# Mutations in an antibody Fv directed at a Rhodospirillales PAS domain-containing protein

The antibody covered a largely helical surface of a PAS domain-containing protein from Rhodospirillales. Leucines and prolines from helices, loops and neighbouring strands formed a hydrophobic patch, bordered by acidic and basic side chains. All structures, and every gain, loss or lack of change described here, were estimated by computation rather than measured.

Target sequence: MVVARKRPWGTGGDRQKQMCNGDDVLPRLQSPLHLEAYKYWRSKKSGDLLPGRDAIDPLELPSVLPWLNLVDVVRDGKKYRFRHRLIGTGIVERFGRDATGAWFEDIYDPAVTDAQVKSLMALVESRQAELALTPMPIAEKNFMTYQRLAMPLASDGITVDMIMIVIDFDEQRMT

Starting Fv: VH: QVQLKQSGPGLVQPGGSLSITCTVSGFSLEEYIFHWVRQSPGKGLEWLGVISDAGRIRYNTPFTSRLSINKDNSKSQVFFKMNSLQSNDTAIYYCARDAHGFSLLIAYWGQGTLVTVSA VL: DIQMTQSPVILSVSPGERVSFSCRASQSIQESLHWYQQRTNGSPRLLIKYISYLASGIPSRFSGSGSGTDFTLSINSVESEDIADYYCQQVYTLPLTFGAGTKLELK

In silico complex, binder last:
């Protein structure tokens, strides 16, 4: 017997869902990739100060690197702009696109990604890590979601200027 | 166009030292991770070490005491030095760059430098 | 260190045949497995990344499969230009390690 739930998202057309943030992230992590990345990021904090990009050493995270996305946060007046600083090769292959160096407004349709971008803006303001369900940004696969772990970085310890994102594509967690 | 050009072949006496310069073009050296790999009939392809974009270095354990990797971003050069060479160090030595920066996917290789340790 | 074991050492095939190369890791490396092609007198060339994704410019007759510890490279119809040595490599942990290679030759 099949129960037809046509819209499991039921969120007024918004399929981005925050699962948890801040201190609730660690106990909710199920992905080995997310666990390794989160503990690493936490180990680089100094008290309440966020780690900068320069504290993140790729040679300490070999298994995480293919699934890592670094996003620049640039302030333009009272608005934020986001740019892909780096997209891991595993992500590039799953998305079919290497958007390294591209600004979000140049490559994403705001009607499709608005909630995902608003989630990142909220993270910049809260300075807290976030675990979320995020729709695939590819039209043919947009009905699928993945778990996104996002962790703020700040070169001065306070003002978020980059977001470290780790994506888990494990199919058991994508539904 | 990404290019990695290595200094020419070497003949080294037992106990001597080897220096190779890898000169790069078509990209900014400070944005990428660089590897050194050698290839010999006895051991095949063997990873020797790596220097990160930020200049942090890791060596394969057997080479730690005699291998030095450095770079000069302003000259677009990566340097390899190995001391105390023996006959089993005869190999082709490669410099190589990662694919995307901040990755361990080795995608671009130099032409190789044949190093012969004479008896 | 993670050992990468390739078999067989040599594959001898006729043009047009399907061929498979085996690579086994001494522990799980998840998806962190690459394949390289090296022709005589050439540098290694990235062939397949992350088990199954073709590198830029690689013909579709090449494919990769596997998971965890057991991996396969396949050529579905061998051409004369495919005569080379083939290496697998893990990038799951340092030190990075390669298999000993499989030589492909024509009968």
């Amino acid at each position: 017997m099949v129960v037809a739930r046509k819209r499991p998202w039921g969120t007024g057309g918004d399929r981005q869902k925050q699962m948890c943030n801040g201190d609730d992230v660690l106990p909710r992590l199920q992905s080995p990739l997310h666990l390794e990345a989160y503990k690493y990021w936490r180990s680089k904090k100094s008290g309440d100060l966020l780690p900068g990009r320069d504290a993140i050493d790729p040679l300490e995270l070999p298994s995480v690197l293919p699934w890592l996305n670094l996003v620049d946060v640039v302030r333009d007046g009272k608005k934020y702009r986001f740019r892909h600083r780096l997209i891991g090769t595993g992500i590039v292959e799953r998305f079919g696109r290497d958007a390294t160096g591209a600004w979000f407004e140049d490559i994403y349709d705001p009607a499709v990604t608005d909630a995902q971008v608003k989630s990142l803006m909220a993270l910049v303001e809260s300075r807290q890590a976030e675990l979320a369900l995020t729709p695939m940004p590819i039209a043919e696969k947009n009905f699928m979601t993945y778990q996104r772990l996002a962790m703020p970085l700040a070169s001065d310890g306070i003002t978020v200027d980059m977001i470290m994102i780790v994506i888990d594509f494990d199919e058991q967690r994508m539904t | 166009q990404v290019q990695l050009k290595q200094s020419g072949p070497g003949l080294v006496q037992p106990g001597g030292s080897l220096s190779i310069t890898c000169t790069v073009s078509g990209f900014s050296l400070e944005e990428y991770i660089f590897h050194w790999v050698r290839q010999s009939p006895g051991k095949g392809l063997e990873w020797l070490g790596v220097i990160s974009d930020a200049g942090r270095i890791r060596y394969n354990t057997p080479f730690t005491s005699r291998l030095s990797i450095n770079k000069d971003n302003s000259k677009s050069q990566v340097f390899f030095k190995m001391n105390s060479l023996q006959s089993n160090d005869t190999a082709i030595y490669y410099c190589a760059r990662d694919a995307h920066g901040f990755s361990l996917l080795i995608a671009y290789w130099g032409q190789g430098t044949l190093v012969t340790v004479s008896a | 260190d993670i050992q990468m074991t390739q078999s067989p050492v040599i594959l001898s095939v006729s043009p047009g045949e399907r061929v498979s190369f085996s690579c086994r890791a001494s522990q799980s490396i998840q998806e962190s497995l690459h394949w390289y092609q090296q022709r005589t007198n050439g540098s290694p060339r990235l062939l397949i990344k992350y088990i199954s994704y073709l590198a830029s410019g690689i013909p579709s007759r090449f494919s990769g499969s596997g998971s965890g510890t057991d991996f396969t490279l396949s050529i579905n119809s061998v051409e004369s230009e495919d005569i080379a040595d083939y290496y697998c490599q893990q990038v799951y942990t340092l030190p990075l390690t390669f298999g000993a290679g499989t030589k492909l030759e024509l009968k």

Residues were numbered sequentially along each chain, not by an antibody numbering scheme. Each step was made on the running best, initially the starting Fv, and compared with it.

## Step 1: heavy-chain S52G

Heavy-chain S52G, in CDR-H2, was strongly disfavored by the calculation. The serine had rested against target L59, and the mutant could not be placed reliably. Glycine may have both removed that support and loosened the loop.

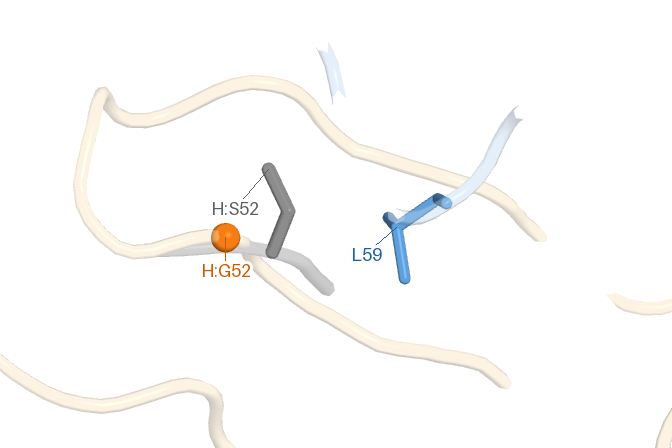
Heavy-chain S52G beside target L59, with the old side chain in gray, the new one in orange and target residues in blue. Only one of the repeated predictions is pictured each time, with dashes for its possible hydrogen bonds; only those that persist from model to model count as bonds in the text.

## Step 2: heavy-chain R56T

With heavy-chain R56T, also in CDR-H2, predicted binding was reduced. The arginine had hydrogen-bonded to the backbone of target D54 and lain against target D57, forming a salt bridge. The mutant's placement was uncertain, but a short, neutral threonine presumably could not serve this acidic edge as well.

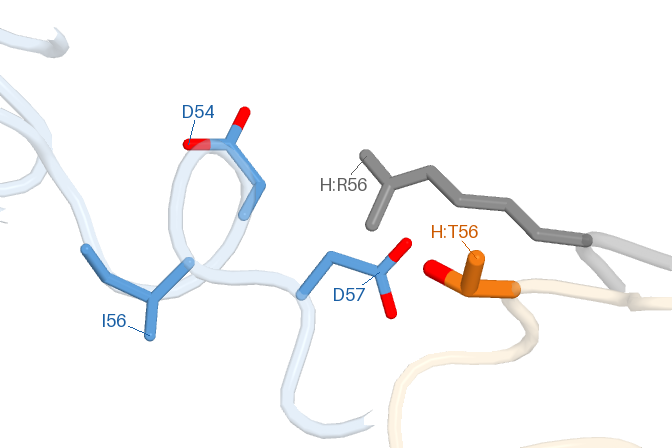
Heavy-chain R56T with target D54, I56 and D57.

## Step 3: heavy-chain A99Y

Heavy-chain A99Y, in CDR-H3, ranked far higher and became the running best. Alanine had made no consistent contact, whereas tyrosine reached target T89. Heavy-chain H100 also gained a hydrogen bond to the backbone of target I87, and light-chain Y50 met target G90. The ring probably filled vacant space and helped seat its neighbours.

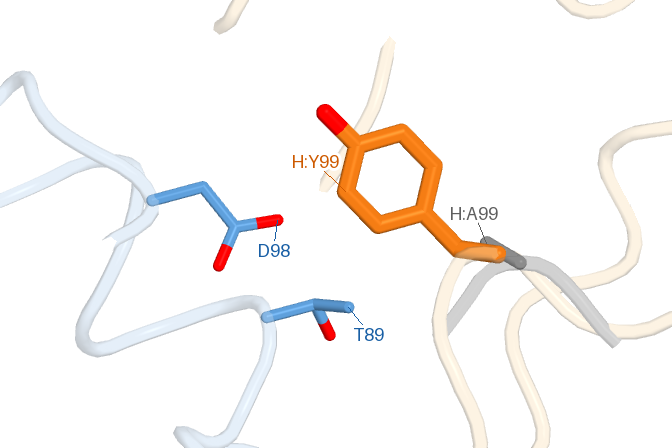
Heavy-chain A99Y with target T89 and D98.

## Step 4: heavy-chain F102E

Heavy-chain F102E, in CDR-H3, was much less likely to bind, by the model. The phenylalanine had nestled among target R53, P58, L65, L68, L70 and L86. No dependable complex emerged with glutamate, consistent with the cost of burying a charge among leucines.

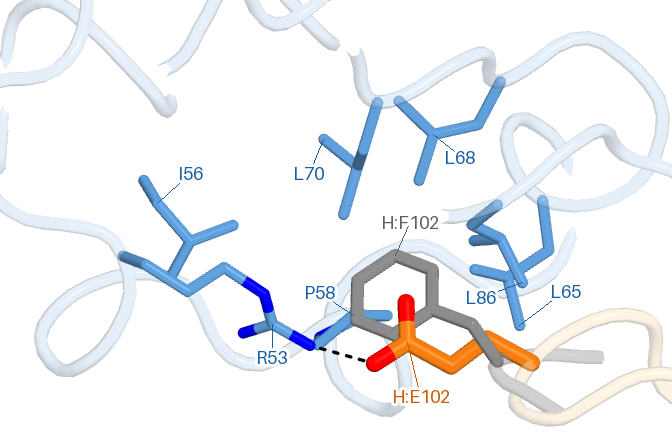
Heavy-chain F102E with target R53, I56, P58, L65, L68, L70 and L86.

## Step 5: heavy-chain V50Y

Heavy-chain V50Y, in CDR-H2, was predicted to bind much worse. Tyrosine kept the valine's contact with target L59 and added a hydrogen bond to target D57, but the Fv shifted. Heavy-chain S52 lost target L59, and heavy-chain Y99 and H100 lost target T89. New contacts formed elsewhere, although heavy-chain R56 came close to the like-charged target K44. The ring was probably too bulky for the original arrangement.

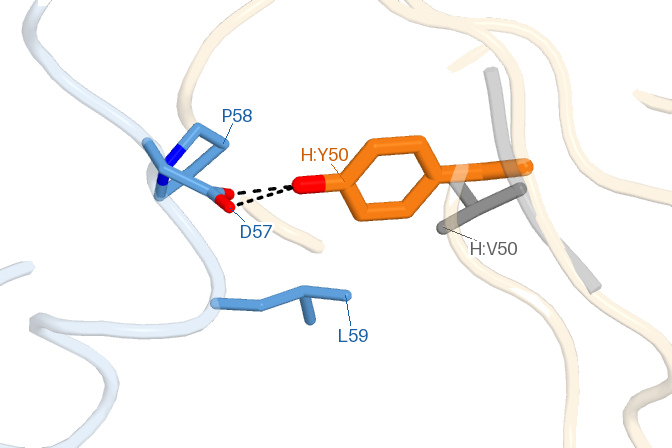
Heavy-chain V50Y with target D57, P58 and L59, the old binder superimposed on the new pose.

## Step 6: heavy-chain F102I

The heavy-chain F102I mutant ranked far lower. In place of a ring lodged in the target's leucine-lined pocket, it offered a shorter, branched side chain, and no well-defined binding mode was found. Hydrophobicity alone appeared insufficient here.

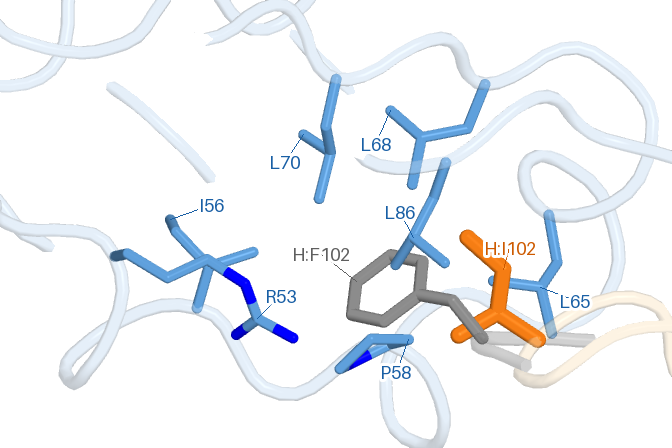
Heavy-chain F102I with target R53, I56, P58, L65, L68, L70 and L86.

## Step 7: heavy-chain F102W

Predicted binding was improved by heavy-chain F102W, which joined A99Y in the running best. Tryptophan retained target P58, L65, L68, L70 and L86, and touched I56 in place of R53. Heavy-chain L105 lost target T89, and light-chain K49 no longer lay snugly against target E93. Fuller occupation of the pocket by the larger ring plausibly outweighed these losses.

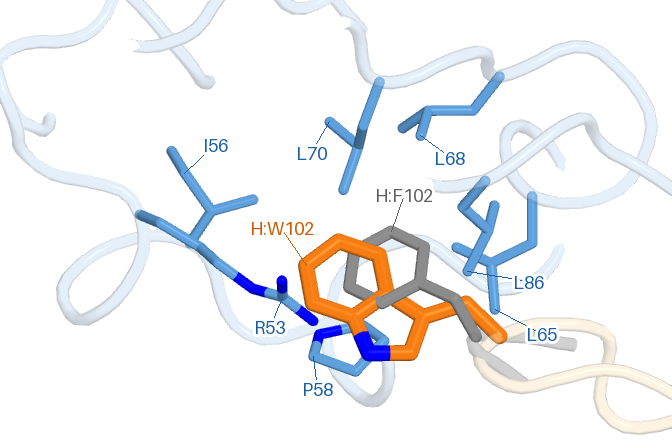
Heavy-chain F102W with target R53, I56, P58, L65, L68, L70 and L86.

## Step 8: heavy-chain G101E

The calculation favored heavy-chain G101E, in CDR-H3, and it was carried forward with A99Y and F102W. Glycine had only grazed target L86, while glutamate formed a salt bridge with R85 on the same target strand. The gain could have come from that pairing or from replacing a flexible glycine beside the tryptophan.

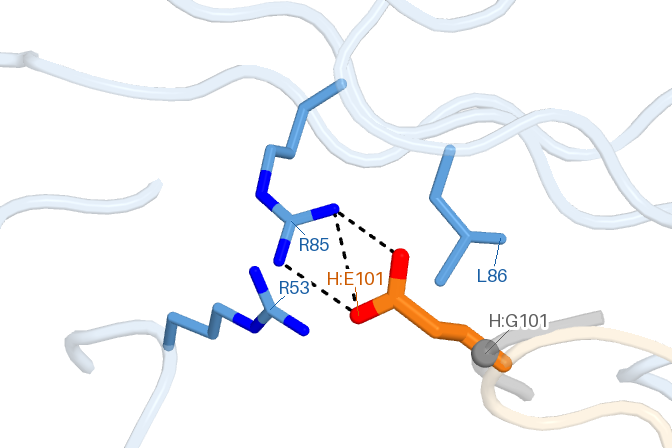
Heavy-chain G101E with target R53, R85 and L86.

## Step 9: heavy-chain W102L

Heavy-chain W102L sharply reduced predicted binding. Leucine still touched target R53, P58, L70 and L86, but gave up I56, L65 and L68. Heavy-chain H100 gained contact with target L86 and light-chain Y53 a hydrogen bond to target R94, but these apparently could not offset a partly empty pocket.

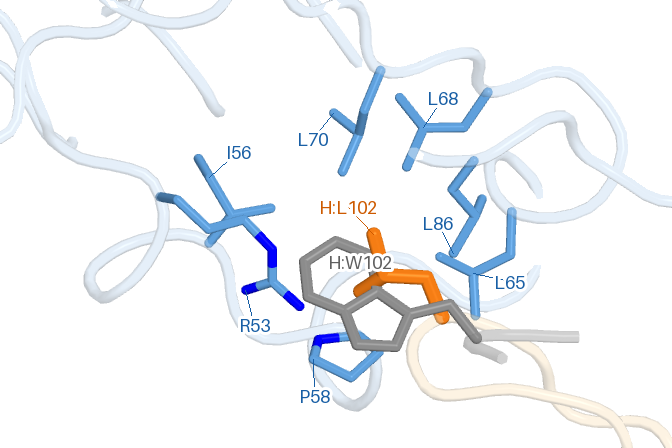
Heavy-chain W102L with target R53, I56, P58, L65, L68, L70 and L86.

## Step 10: light-chain E31W

Light-chain E31W, in CDR-L1, left predicted binding essentially unchanged and was not retained. Both side chains lay against target W67, but only glutamate formed a salt bridge with target R94. Either that bridge contributed little or the aromatic contact made up for it.

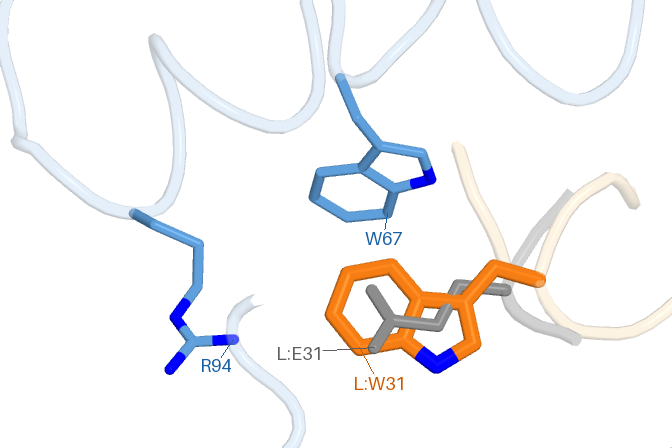
Light-chain E31W with target W67 and R94.

## Step 11: heavy-chain I57Y

Heavy-chain I57Y, in CDR-H2, ranked about level with the running best, which was kept. Isoleucine and tyrosine each only brushed target L59, suggesting that this side chain had little role at the interface.

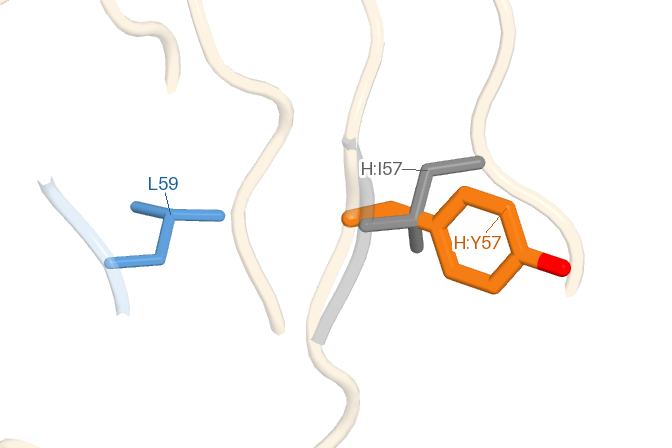
Heavy-chain I57Y near target L59.

## Step 12: heavy-chain R58K

By the model, heavy-chain R58K, in CDR-H2, was about as likely to bind, so arginine stayed. Lysine preserved the contact with target L59 but lost the salt bridges to target D57 and E60. Those bridges seemed dispensable, at least while a long, positive side chain remained.

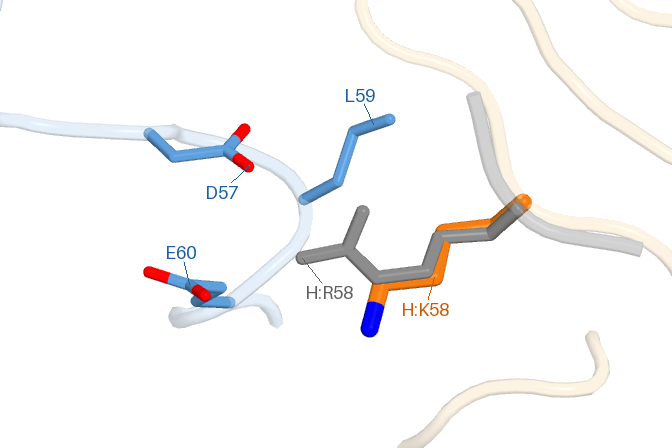
Heavy-chain R58K with target D57, L59 and E60.

## Step 13: heavy-chain V50A

Heavy-chain V50A was neither favored nor disfavored by the calculation, and valine was kept. Alanine still reached target L59. Together with the tyrosine result, this suggested a tight space that accepted a smaller side chain more readily than a larger one.

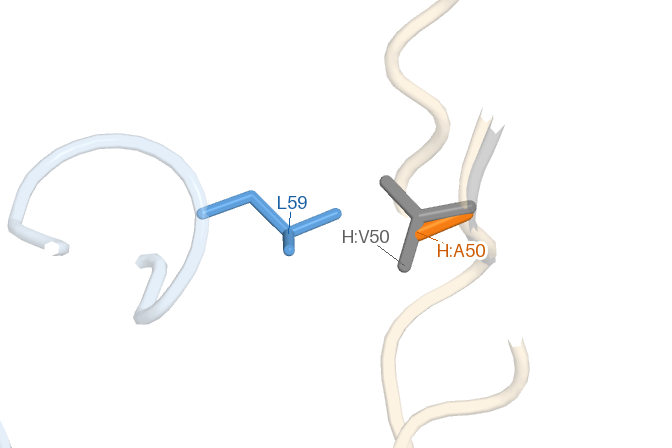
Heavy-chain V50A beside target L59.

## Step 14: heavy-chain E101L

Predicted binding was about the same after heavy-chain E101L, which was not adopted. Leucine exchanged the salt bridge with target R85 for nonpolar contact with target L86. The advantage over glycine therefore did not seem to require a charge: either contact, or simply a less flexible backbone, may have sufficed.

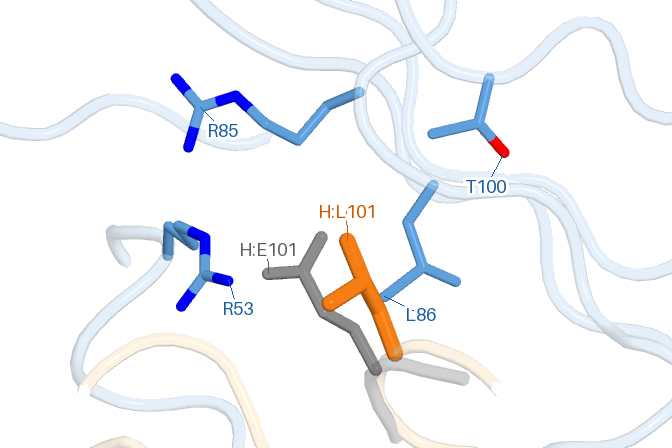
Heavy-chain E101L with target R53, R85, L86 and T100.

## Step 15: light-chain S32Y

Light-chain S32Y, in CDR-L1, made no appreciable difference to the ranking and was set aside. Serine had skimmed target P66. Tyrosine lay against target S63 and W67, hydrogen-bonding to the S63 backbone and to W67. The contacts did not explain why these additions brought no predicted gain.

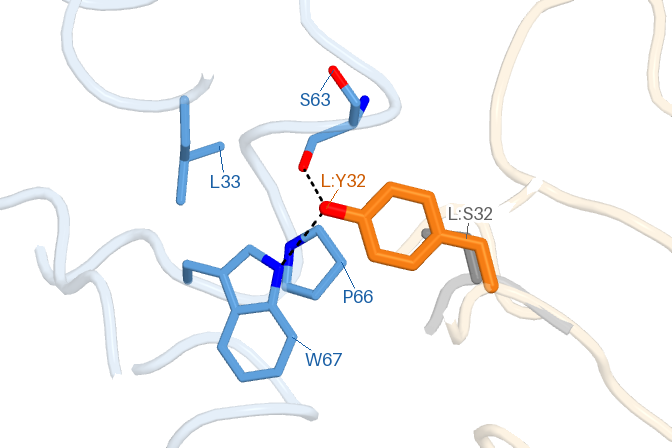
Light-chain S32Y with target L33, S63, P66 and W67.

## Step 16: heavy-chain W102F

The reversion heavy-chain W102F was predicted to bind far worse, and tryptophan was retained. Phenylalanine lost target R53 but kept the other pocket contacts, while heavy-chain E101 gained a salt bridge with target R53 and heavy-chain L105 regained target T89. The direction agreed with step 7, but the contacts did not account for the larger effect, which may have depended on heavy-chain E101 now being present.

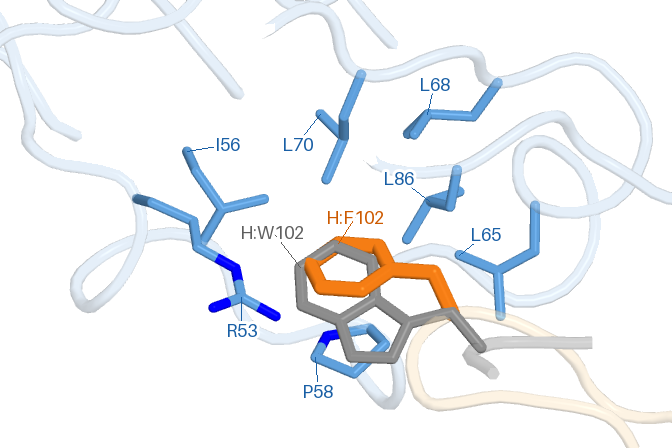
Heavy-chain W102F with target R53, I56, P58, L65, L68, L70 and L86.

## The final design and the target's preferences

The best design carried heavy-chain A99Y, G101E and F102W, all in CDR-H3. It ranked far above the starting Fv, and its interface was modelled with confidence.

Final Fv: VH: QVQLKQSGPGLVQPGGSLSITCTVSGFSLEEYIFHWVRQSPGKGLEWLGVISDAGRIRYNTPFTSRLSINKDNSKSQVFFKMNSLQSNDTAIYYCARDYHEWSLLIAYWGQGTLVTVSA VL: DIQMTQSPVILSVSPGERVSFSCRASQSIQESLHWYQQRTNGSPRLLIKYISYLASGIPSRFSGSGSGTDFTLSINSVESEDIADYYCQQVYTLPLTFGAGTKLELK

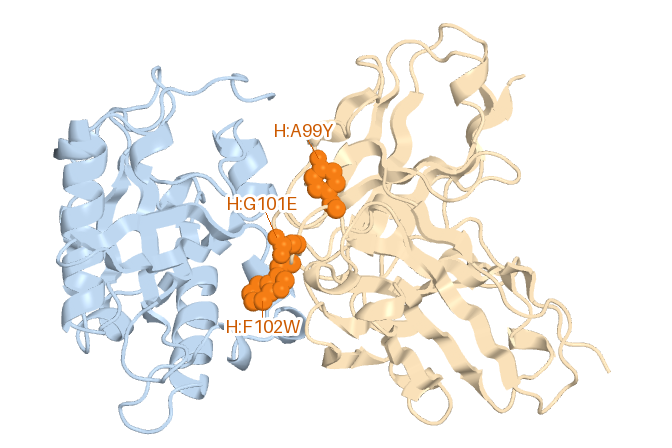
The final complex, with the target in pale blue, the binder in pale orange and side chains differing from the start as orange spheres.

Above all, the predictions favored a large aromatic side chain at heavy-chain 102, in the pocket formed by target R53, I56, P58, L65, L68, L70 and L86. Tryptophan ranked above phenylalanine, and aliphatic or acidic replacements fared poorly. Nearby, they favored tyrosine over alanine at heavy-chain 99, against target T89. Heavy-chain 101 was better served by glutamate facing target R85, or leucine against target L86, than by glycine.

Around target D54, D57 and L59, the calculations supported keeping heavy-chain S52 and R56, with a small side chain at heavy-chain 50. Heavy-chain 57 and 58 and light-chain 31 and 32 tolerated the mutations tried, without predicted benefit. The changes to avoid, by the model, were underfilling or charging the pocket, crowding target L59, and stripping heavy-chain 52 or 56 of the side chains that met the target.